# Mutating a minibinder against a Solibacillus isochorismatase

The target is an isochorismatase from Solibacillus, possibly a single domain of it: MTTQTDFTMEQLRELVAQYVTEPIDTIADEDYLLDVGIDSITMMTIVEELRQKGFALTFIQLADEPTIYGWHRLIKQSMADYGG

The starting design is a 93-residue minibinder: SPRMLIKLFREYLVAAAYMPQVTVGSEEFESFMFNVGIDDEELEEMYEDIVRLVRKIRSMPADDAKDLKEELDEKADAFEDRAEEVLDEKNNQ

The two are predicted to dock like this:
């Protein structure tokens, strides 16, 4: 059973760190994640992990802006919609 | 870019047959159409066929699904071609 809680930029960076090919502290919030080992398979996995945490996100939403900044914005937007 | 999203969605559809935890449903198709900026009834029908095929492949042992996986690859190519055609038509108007 998944529950939705506050999800910070740092928690997102920790999640992304599991999949990137470079140290997460070398990756800026605006860096294109497809350049650092995030491919379609990885994005699918991340989407499902985020859905398990209660965030109603889709693969294409993540693929449209594949950056830490963009994904955190989508997560925050999902939190607002869920809470409403 | 819309063309990159079409390519990535094609990869998603094929890979979903091997990843039963990955959601393939109406929300995913609607999100695709919205973010690429296209709308087409033929794509919807093609997507529904692909989803049925993905679910069929998931329901059988991997070694038994080889011909269906090849069929999925062909259907995903056709979907991608149609999506690019719809995008090109929209951009040229």
């Amino acid at each position: 059973m998944t529950t939705q809680t506050d999800f910070t930029m740092e928690q997102l960076r920790e999640l992304v760190a599991q999949y990137v090919t470079e140290p997460i502290d070398t990756i800026a919030d605006e860096d294109y994640l497809l350049d650092v080992g995030i491919d379609s398979i990885t994005m699918m996995t991340i989407v499902e992990e985020l859905r398990q945490k209660g965030f109603a996100l889709t693969f294409i939403q993540l693929a449209d802006e594949p950056t830490i900044y963009g994904w955190h914005r989508l997560i925050k937007q999902s939190m607002a919609d869920y809470g409403g | 870019s819309p063309r990159m999203l079409i390519k990535l969605f094609r990869e998603y559809l094929v890979a979903a047959a091997y990843m039963p935890q990955v959601t393939v449903g109406s929300e995913e198709f609607e999100s695709f159409m919205f973010n690429v900026g296209i709308d087409d009834e033929e794509l919807e029908e093609m997507y529904e066929d692909i989803v049925r095929l993905v679910r069929k492949i998931r329901s059988m042992p991997a070694d038994d699904a080889k011909d269906l996986k090849e069929e999925l690859d062909e259907k995903a190519d056709a979907f991608e071609d149609r999506a690019e055609e719809v995008l090109d038509e929209k951009n040229n108007q």

The site is mostly helical, with a hydrophobic patch bordered by polar residues. The binder's first helix lays Leu5, Leu8, Phe9, Tyr12 and Ala15 across target Met44, Phe59, Ile60 and Ala63. In the following loop, binder Met19 covers target Ile41 and Met44, and binder Thr23 hydrogen-bonds to target Glu48. The second helix meets target Arg51, Thr58 and Ile60.

All structures and outcomes here are computed predictions, plausible but untested by experiment. Each candidate is made from and compared with the parent, the best design up to that point.

## V22E, E27D and F32H

With V22E, E27D and F32H together, predicted affinity falls. In the parent these residues only graze the target: Val22 at target Met44 and Glu48, Glu27 at Arg51 and Thr58, and Phe32 at Ile60. The candidate has no reliable pose. A new carboxylate near target Glu48 could be repelled, but no single mutation can be blamed.

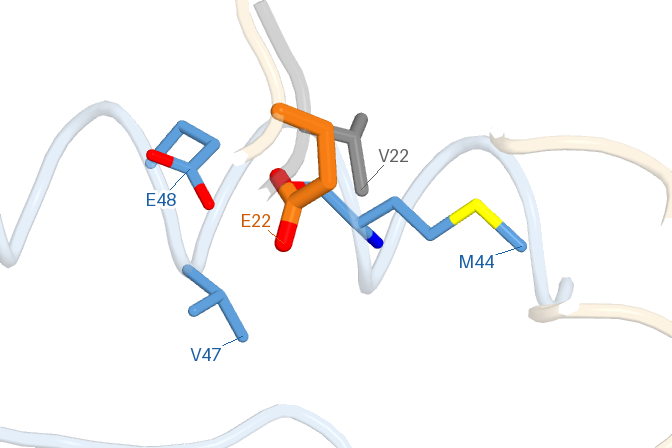
V22E, with the variant laid onto the parent's pose, showing the old side chain in gray, the new in orange, and target Met44, Val47 and Glu48 in blue. Throughout, dashed lines are the polar contacts of just the one model drawn; the text counts only contacts that most of the models share.

## N35H

N35H, in the second helix, brings a large predicted gain. The asparagine rests against target Ile60; histidine keeps that contact and also reaches target Asp64, touching it and forming a hydrogen bond. The ring probably suits this boundary because it offers both a flat face for packing and polar nitrogens. This candidate becomes the parent.

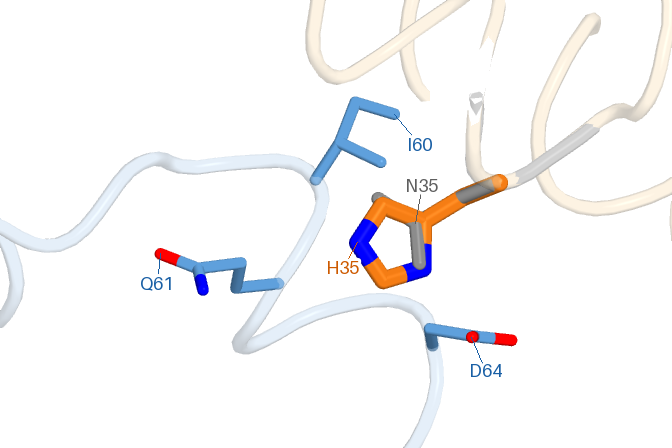
N35H beside target Ile60, Gln61 and Asp64.

## E28H

Predicted binding is much weaker with E28H. Binder Glu28 forms a salt bridge with target Arg51, which histidine cannot reproduce. Losing the negative charge is a plausible cause, although the candidate cannot be placed on the target with any confidence.

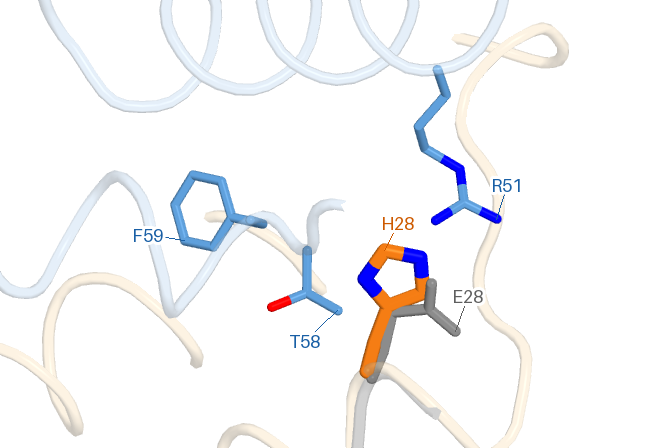
E28H with target Arg51, Thr58 and Phe59.

## L8M

L8M raises predicted affinity. Leucine at this first-helix position contacts target Phe59, whereas methionine also reaches target Leu34, Met43 and Ala63. Its longer, unbranched chain seems to fit further into a hydrophobic recess. Met8 is carried forward alongside His35.

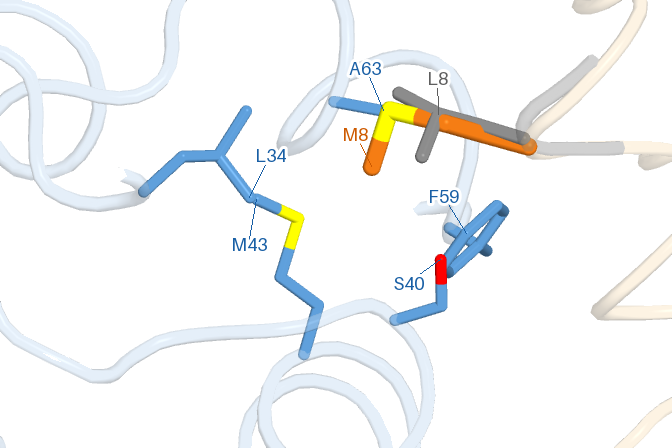
L8M among target Leu34, Ser40, Met43, Phe59 and Ala63.

## E41P

The E41P candidate ranks about level with the parent and is not kept. Neither residue makes lasting contact with the target from this position in the binder's third helix. Proline often disrupts helices, but no penalty is evident here.

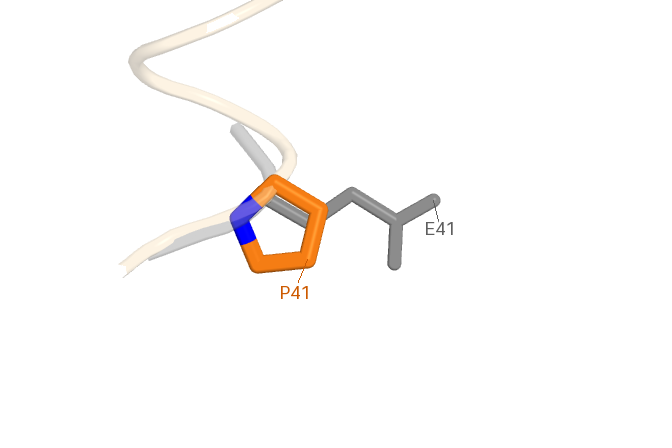
E41P, with no target residue close enough to draw.

## Y12F, Y18S and K56R

Combining Y12F, Y18S and K56R gives stronger predicted binding. Binder Phe12 lies against target Met44 and Phe59, as the tyrosine does, while binder positions 18 and 56 have no stable target contact before or after. Dropping a hydroxyl may suit the hydrophobic patch, but the contacts do not explain the gain or show which mutation supplies it. All three pass into the new parent.

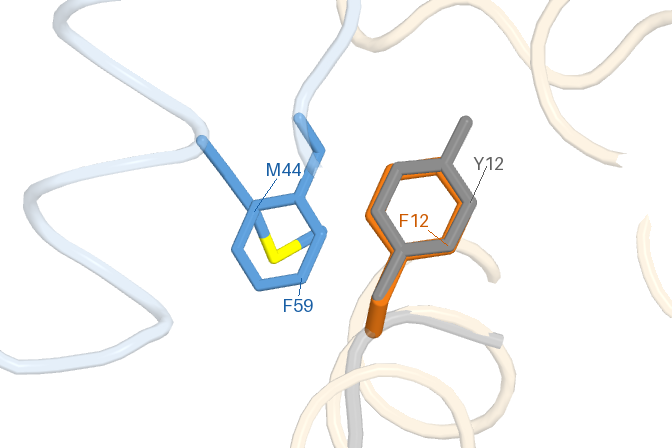
Y12F with target Met44 and Phe59.

## D63E

D63E leaves predicted affinity essentially unchanged, and the parent stays. The mutation preserves the charge at a position in the binder's fourth helix where neither side chain steadily engages the target.

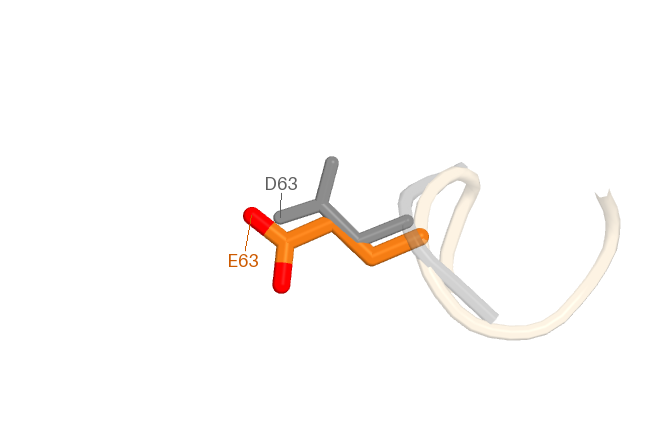
D63E, with no target residue near enough to appear.

## V22N, S31W and F32Y

V22N, S31W and F32Y together produce a large predicted loss. In the parent, binder Val22 sits against target Met44, binder Ser31 touches and hydrogen-bonds to target Thr58, and binder Phe32 leans on target Ile60. The candidate's pose is too uncertain to read. Tryptophan may crowd the serine's place, and the other mutations add polarity at hydrophobic contacts, but these effects cannot be separated.

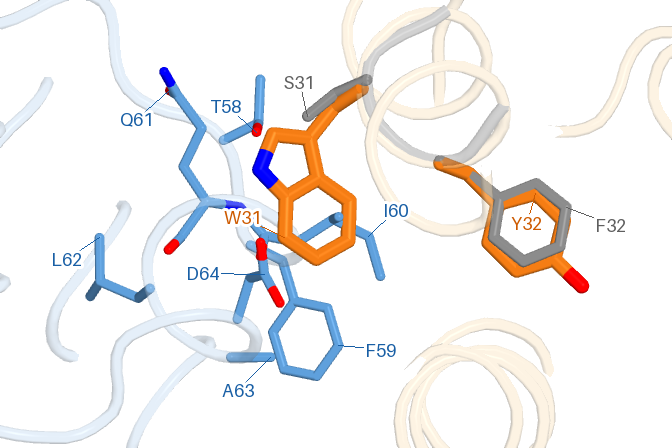
S31W and F32Y, with the variant laid onto the parent's pose, beside target Thr58, Phe59, Ile60, Gln61, Leu62, Ala63 and Asp64.

## E28Q

Predicted affinity falls sharply with E28Q. In this parent, binder Glu28 only brushes target Arg51 and Thr58. Glutamine does likewise and grazes target Phe59, while binder Glu27 picks up a salt bridge to Arg51. These contacts do not account for so large a loss. Since histidine also fares badly, the negative charge at position 28 may matter even without a steady salt bridge.

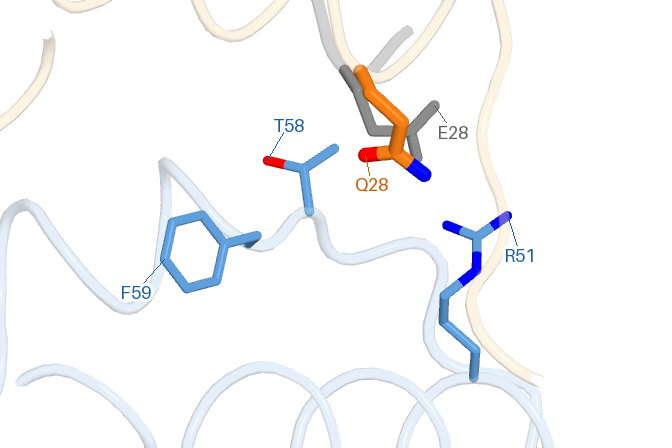
E28Q near target Arg51, Thr58 and Phe59.

## F9D, Q21N and H35N

The candidate carrying F9D, Q21N and H35N ranks lower. Binder Asp9 still touches target Ile60, but puts a charge where an aromatic ring covered a hydrophobic side chain. Binder position 21 remains at the fringe of target Glu48. Reverting binder His35 keeps the Ile60 contact and gives up target Asp64. That undoes an earlier gain and probably contributes, though its share is unknown.

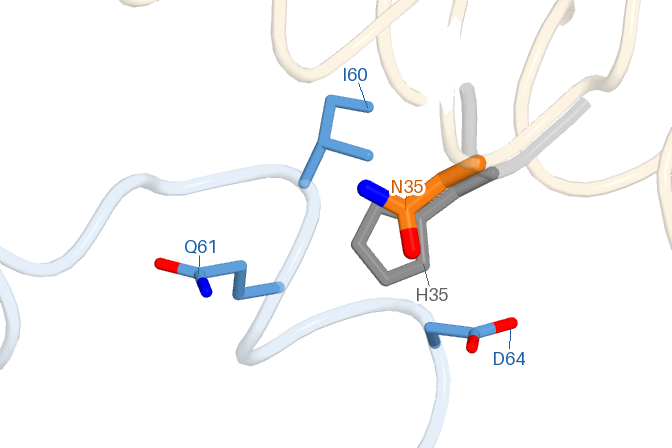
H35N beside target Ile60, Gln61 and Asp64.

## L5V

L5V makes predicted binding much weaker. Binder Leu5 spans target Ile60, Ala63 and Asp64, and the shorter valine no longer reaches Ala63. The backbone hydrogen bond from binder Thr23 to target Glu48 also disappears, suggesting that a small packing defect in the first helix can alter how the distant loop sits.

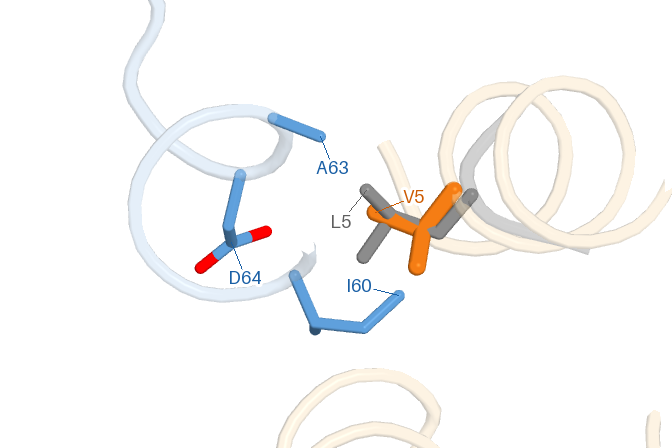
L5V with target Ile60, Ala63 and Asp64.

## H35Y

With H35Y, predicted affinity holds about steady, so His35 stays. Tyrosine contacts target Ile60, Gln61 and Asp64 without histidine's hydrogen bond, and binder Glu27 gains a salt bridge to target Arg51. The new contacts may compensate, or a ring reaching both Ile60 and Asp64 may matter more than the bond itself.

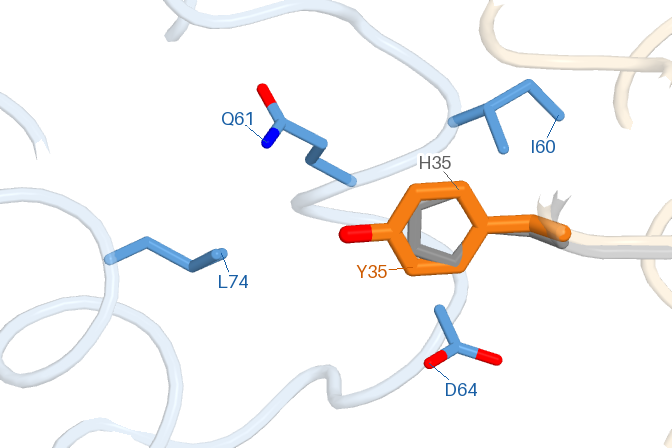
H35Y among target Ile60, Gln61, Asp64 and Leu74.

## V22K

V22K ranks far below the parent. Valine in this loop rests on target Met44, but lysine finds no lasting partner. Binder Thr23 loses its backbone bond to target Glu48 and binder Phe32 leaves target Ile60, although binder Glu28 now touches target Thr58 and bonds to the backbone of Phe59. A small hydrophobic residue probably helps seat the loop, consistent with the losses in the combinations containing V22E and V22N.

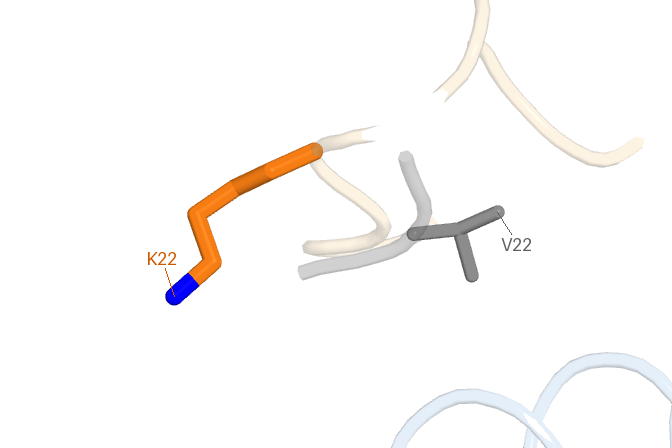
V22K, with the old binder laid onto the new pose and no target residue close enough to draw.

## M8K, A16F and F32S

A large predicted loss follows M8K, A16F and F32S. Binder Lys8 hydrogen-bonds to target Ser40 and keeps Ala63, but abandons Leu34, Met43 and Phe59. Binder Phe16 covers target Met44 and Phe59, where alanine hardly reaches Met44, and binder Ser32 still meets target Ile60. Elsewhere, binder Phe12 adds target Ser40, Ile60 and Ala63, while binder Thr23 stops packing against target Arg51. Vacating the hydrophobic recess is a likely cost, though it is not tested alone.

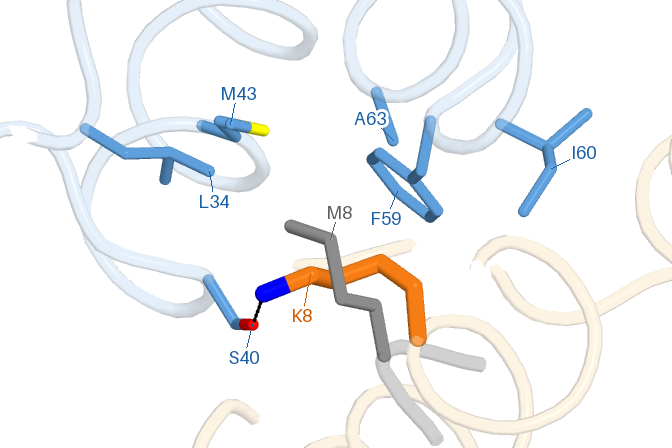
M8K among target Leu34, Ser40, Met43, Phe59, Ile60 and Ala63.

## A15L, Q21N and T23N

A15L, Q21N and T23N make little net difference to predicted binding and are not kept. Binder Leu15 adds target Ile41 to alanine's contact with Met44, and position 21 still skims target Glu48. Binder Asn23 stays against target Arg51 but loses threonine's hydrogen bonds to Glu48 and Arg51. Binder Glu28 gains contact with target Thr58 and a bond to the Phe59 backbone. Gains and losses may be cancelling.

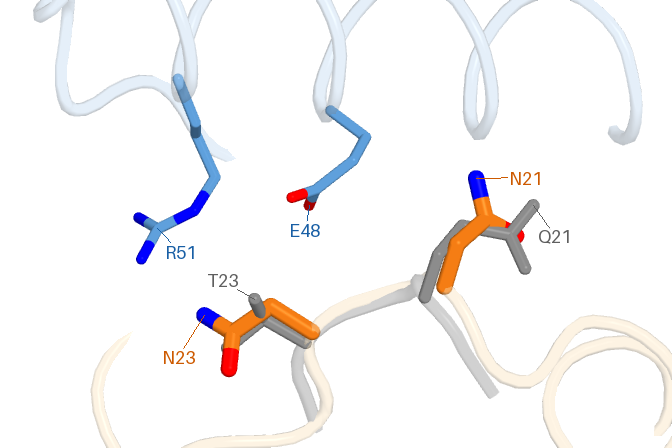
T23N and Q21N near target Glu48 and Arg51.

## M19L

M19L lowers predicted affinity steeply. Binder Met19 bridges target Ile41 and Met44, whereas leucine touches only Ile41, and binder Val22 loses Met44 as well. Both side chains are hydrophobic, so the difference probably lies in methionine's reach and flexibility, much as at binder position 8.

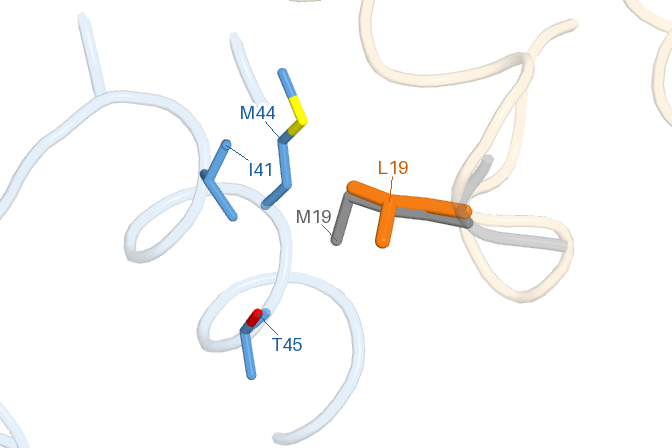
M19L with target Ile41, Met44 and Thr45.

## T23W

The T23W candidate ranks far lower. Tryptophan still lies against target Arg51, but threonine's hydrogen bonds to Glu48 and Arg51 vanish, including the backbone one. Binder Glu28 settles against target Thr58 and Phe59 and bonds to the latter's backbone. The combination containing T23N loses the same bonds at no net cost, so either tryptophan's bulk adds a penalty or the accompanying mutations compensate there.

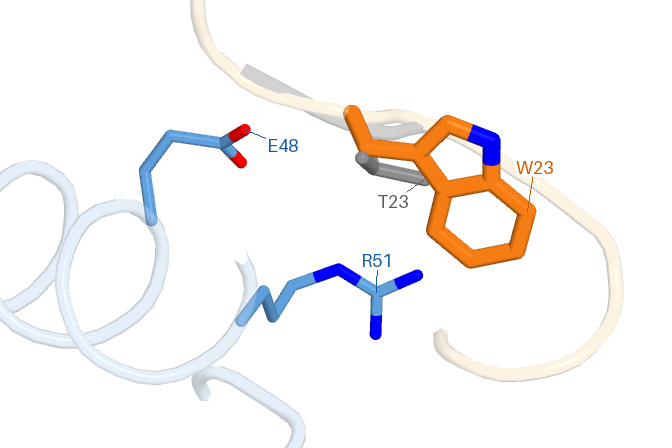
T23W beside target Glu48 and Arg51.

## Q21H

Predicted binding is weaker with Q21H. Glutamine in this loop scarcely reaches target Glu48, while histidine sits against it. The closer contact does not explain the loss, and the parent is retained.

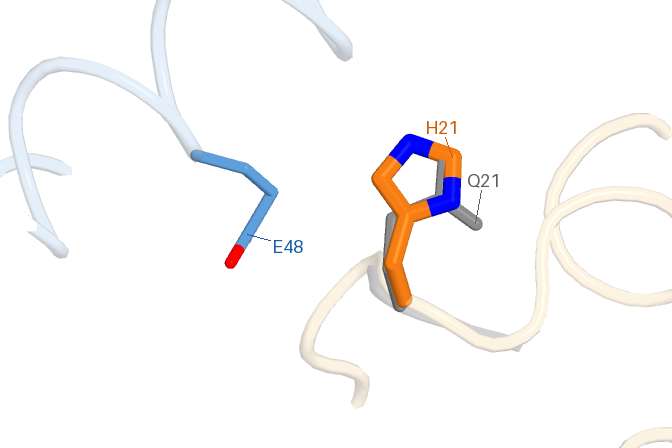
Q21H with target Glu48.

## The final design

The best design carries L8M, Y12F, Y18S, N35H and K56R. It ranks far higher than the start, and its interface is predicted with confidence.

Its sequence is: SPRMLIKMFREFLVAAASMPQVTVGSEEFESFMFHVGIDDEELEEMYEDIVRLVRRIRSMPADDAKDLKEELDEKADAFEDRAEEVLDEKNNQ

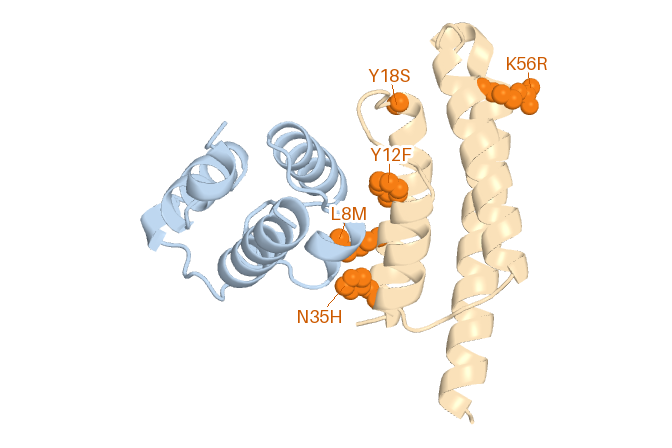
The whole final complex, with the target in pale blue, the binder in pale orange and the side chains that differ from the start as orange spheres.

## What this target wants from a binder

The predictions favor hydrophobic side chains with enough reach along the binder's first helix. Leucine at 5 extends to target Ala63, and methionine at 8 reaches target Leu34, Met43 and Phe59. Binder Phe9, Phe12 and Ala15 complete the cover over target Ile60, Phe59 and Met44, and binder Glu11 bonds to target Ser40, though none of these is tested alone.

In the binder's loop, they favor methionine at 19 and valine at 22 against target Met44, with a small polar threonine at 23 facing target Glu48 and Arg51. In the second helix, they favor glutamate at 28 near target Arg51 and a ring at 35, histidine or tyrosine, across target Ile60 and Asp64. Binder Ser31 on target Thr58 and binder Phe32 on Ile60 are reasonable to keep, on the weaker evidence of combined mutations.

The changes to avoid, by these predictions, are shortening binder Leu5, replacing Met8 or Met19 with leucine, putting charges on the hydrophobic patch, neutralizing Glu28, and introducing histidine at 21 or tryptophan at 23. Even a conservative substitution can bring a large predicted loss at this interface.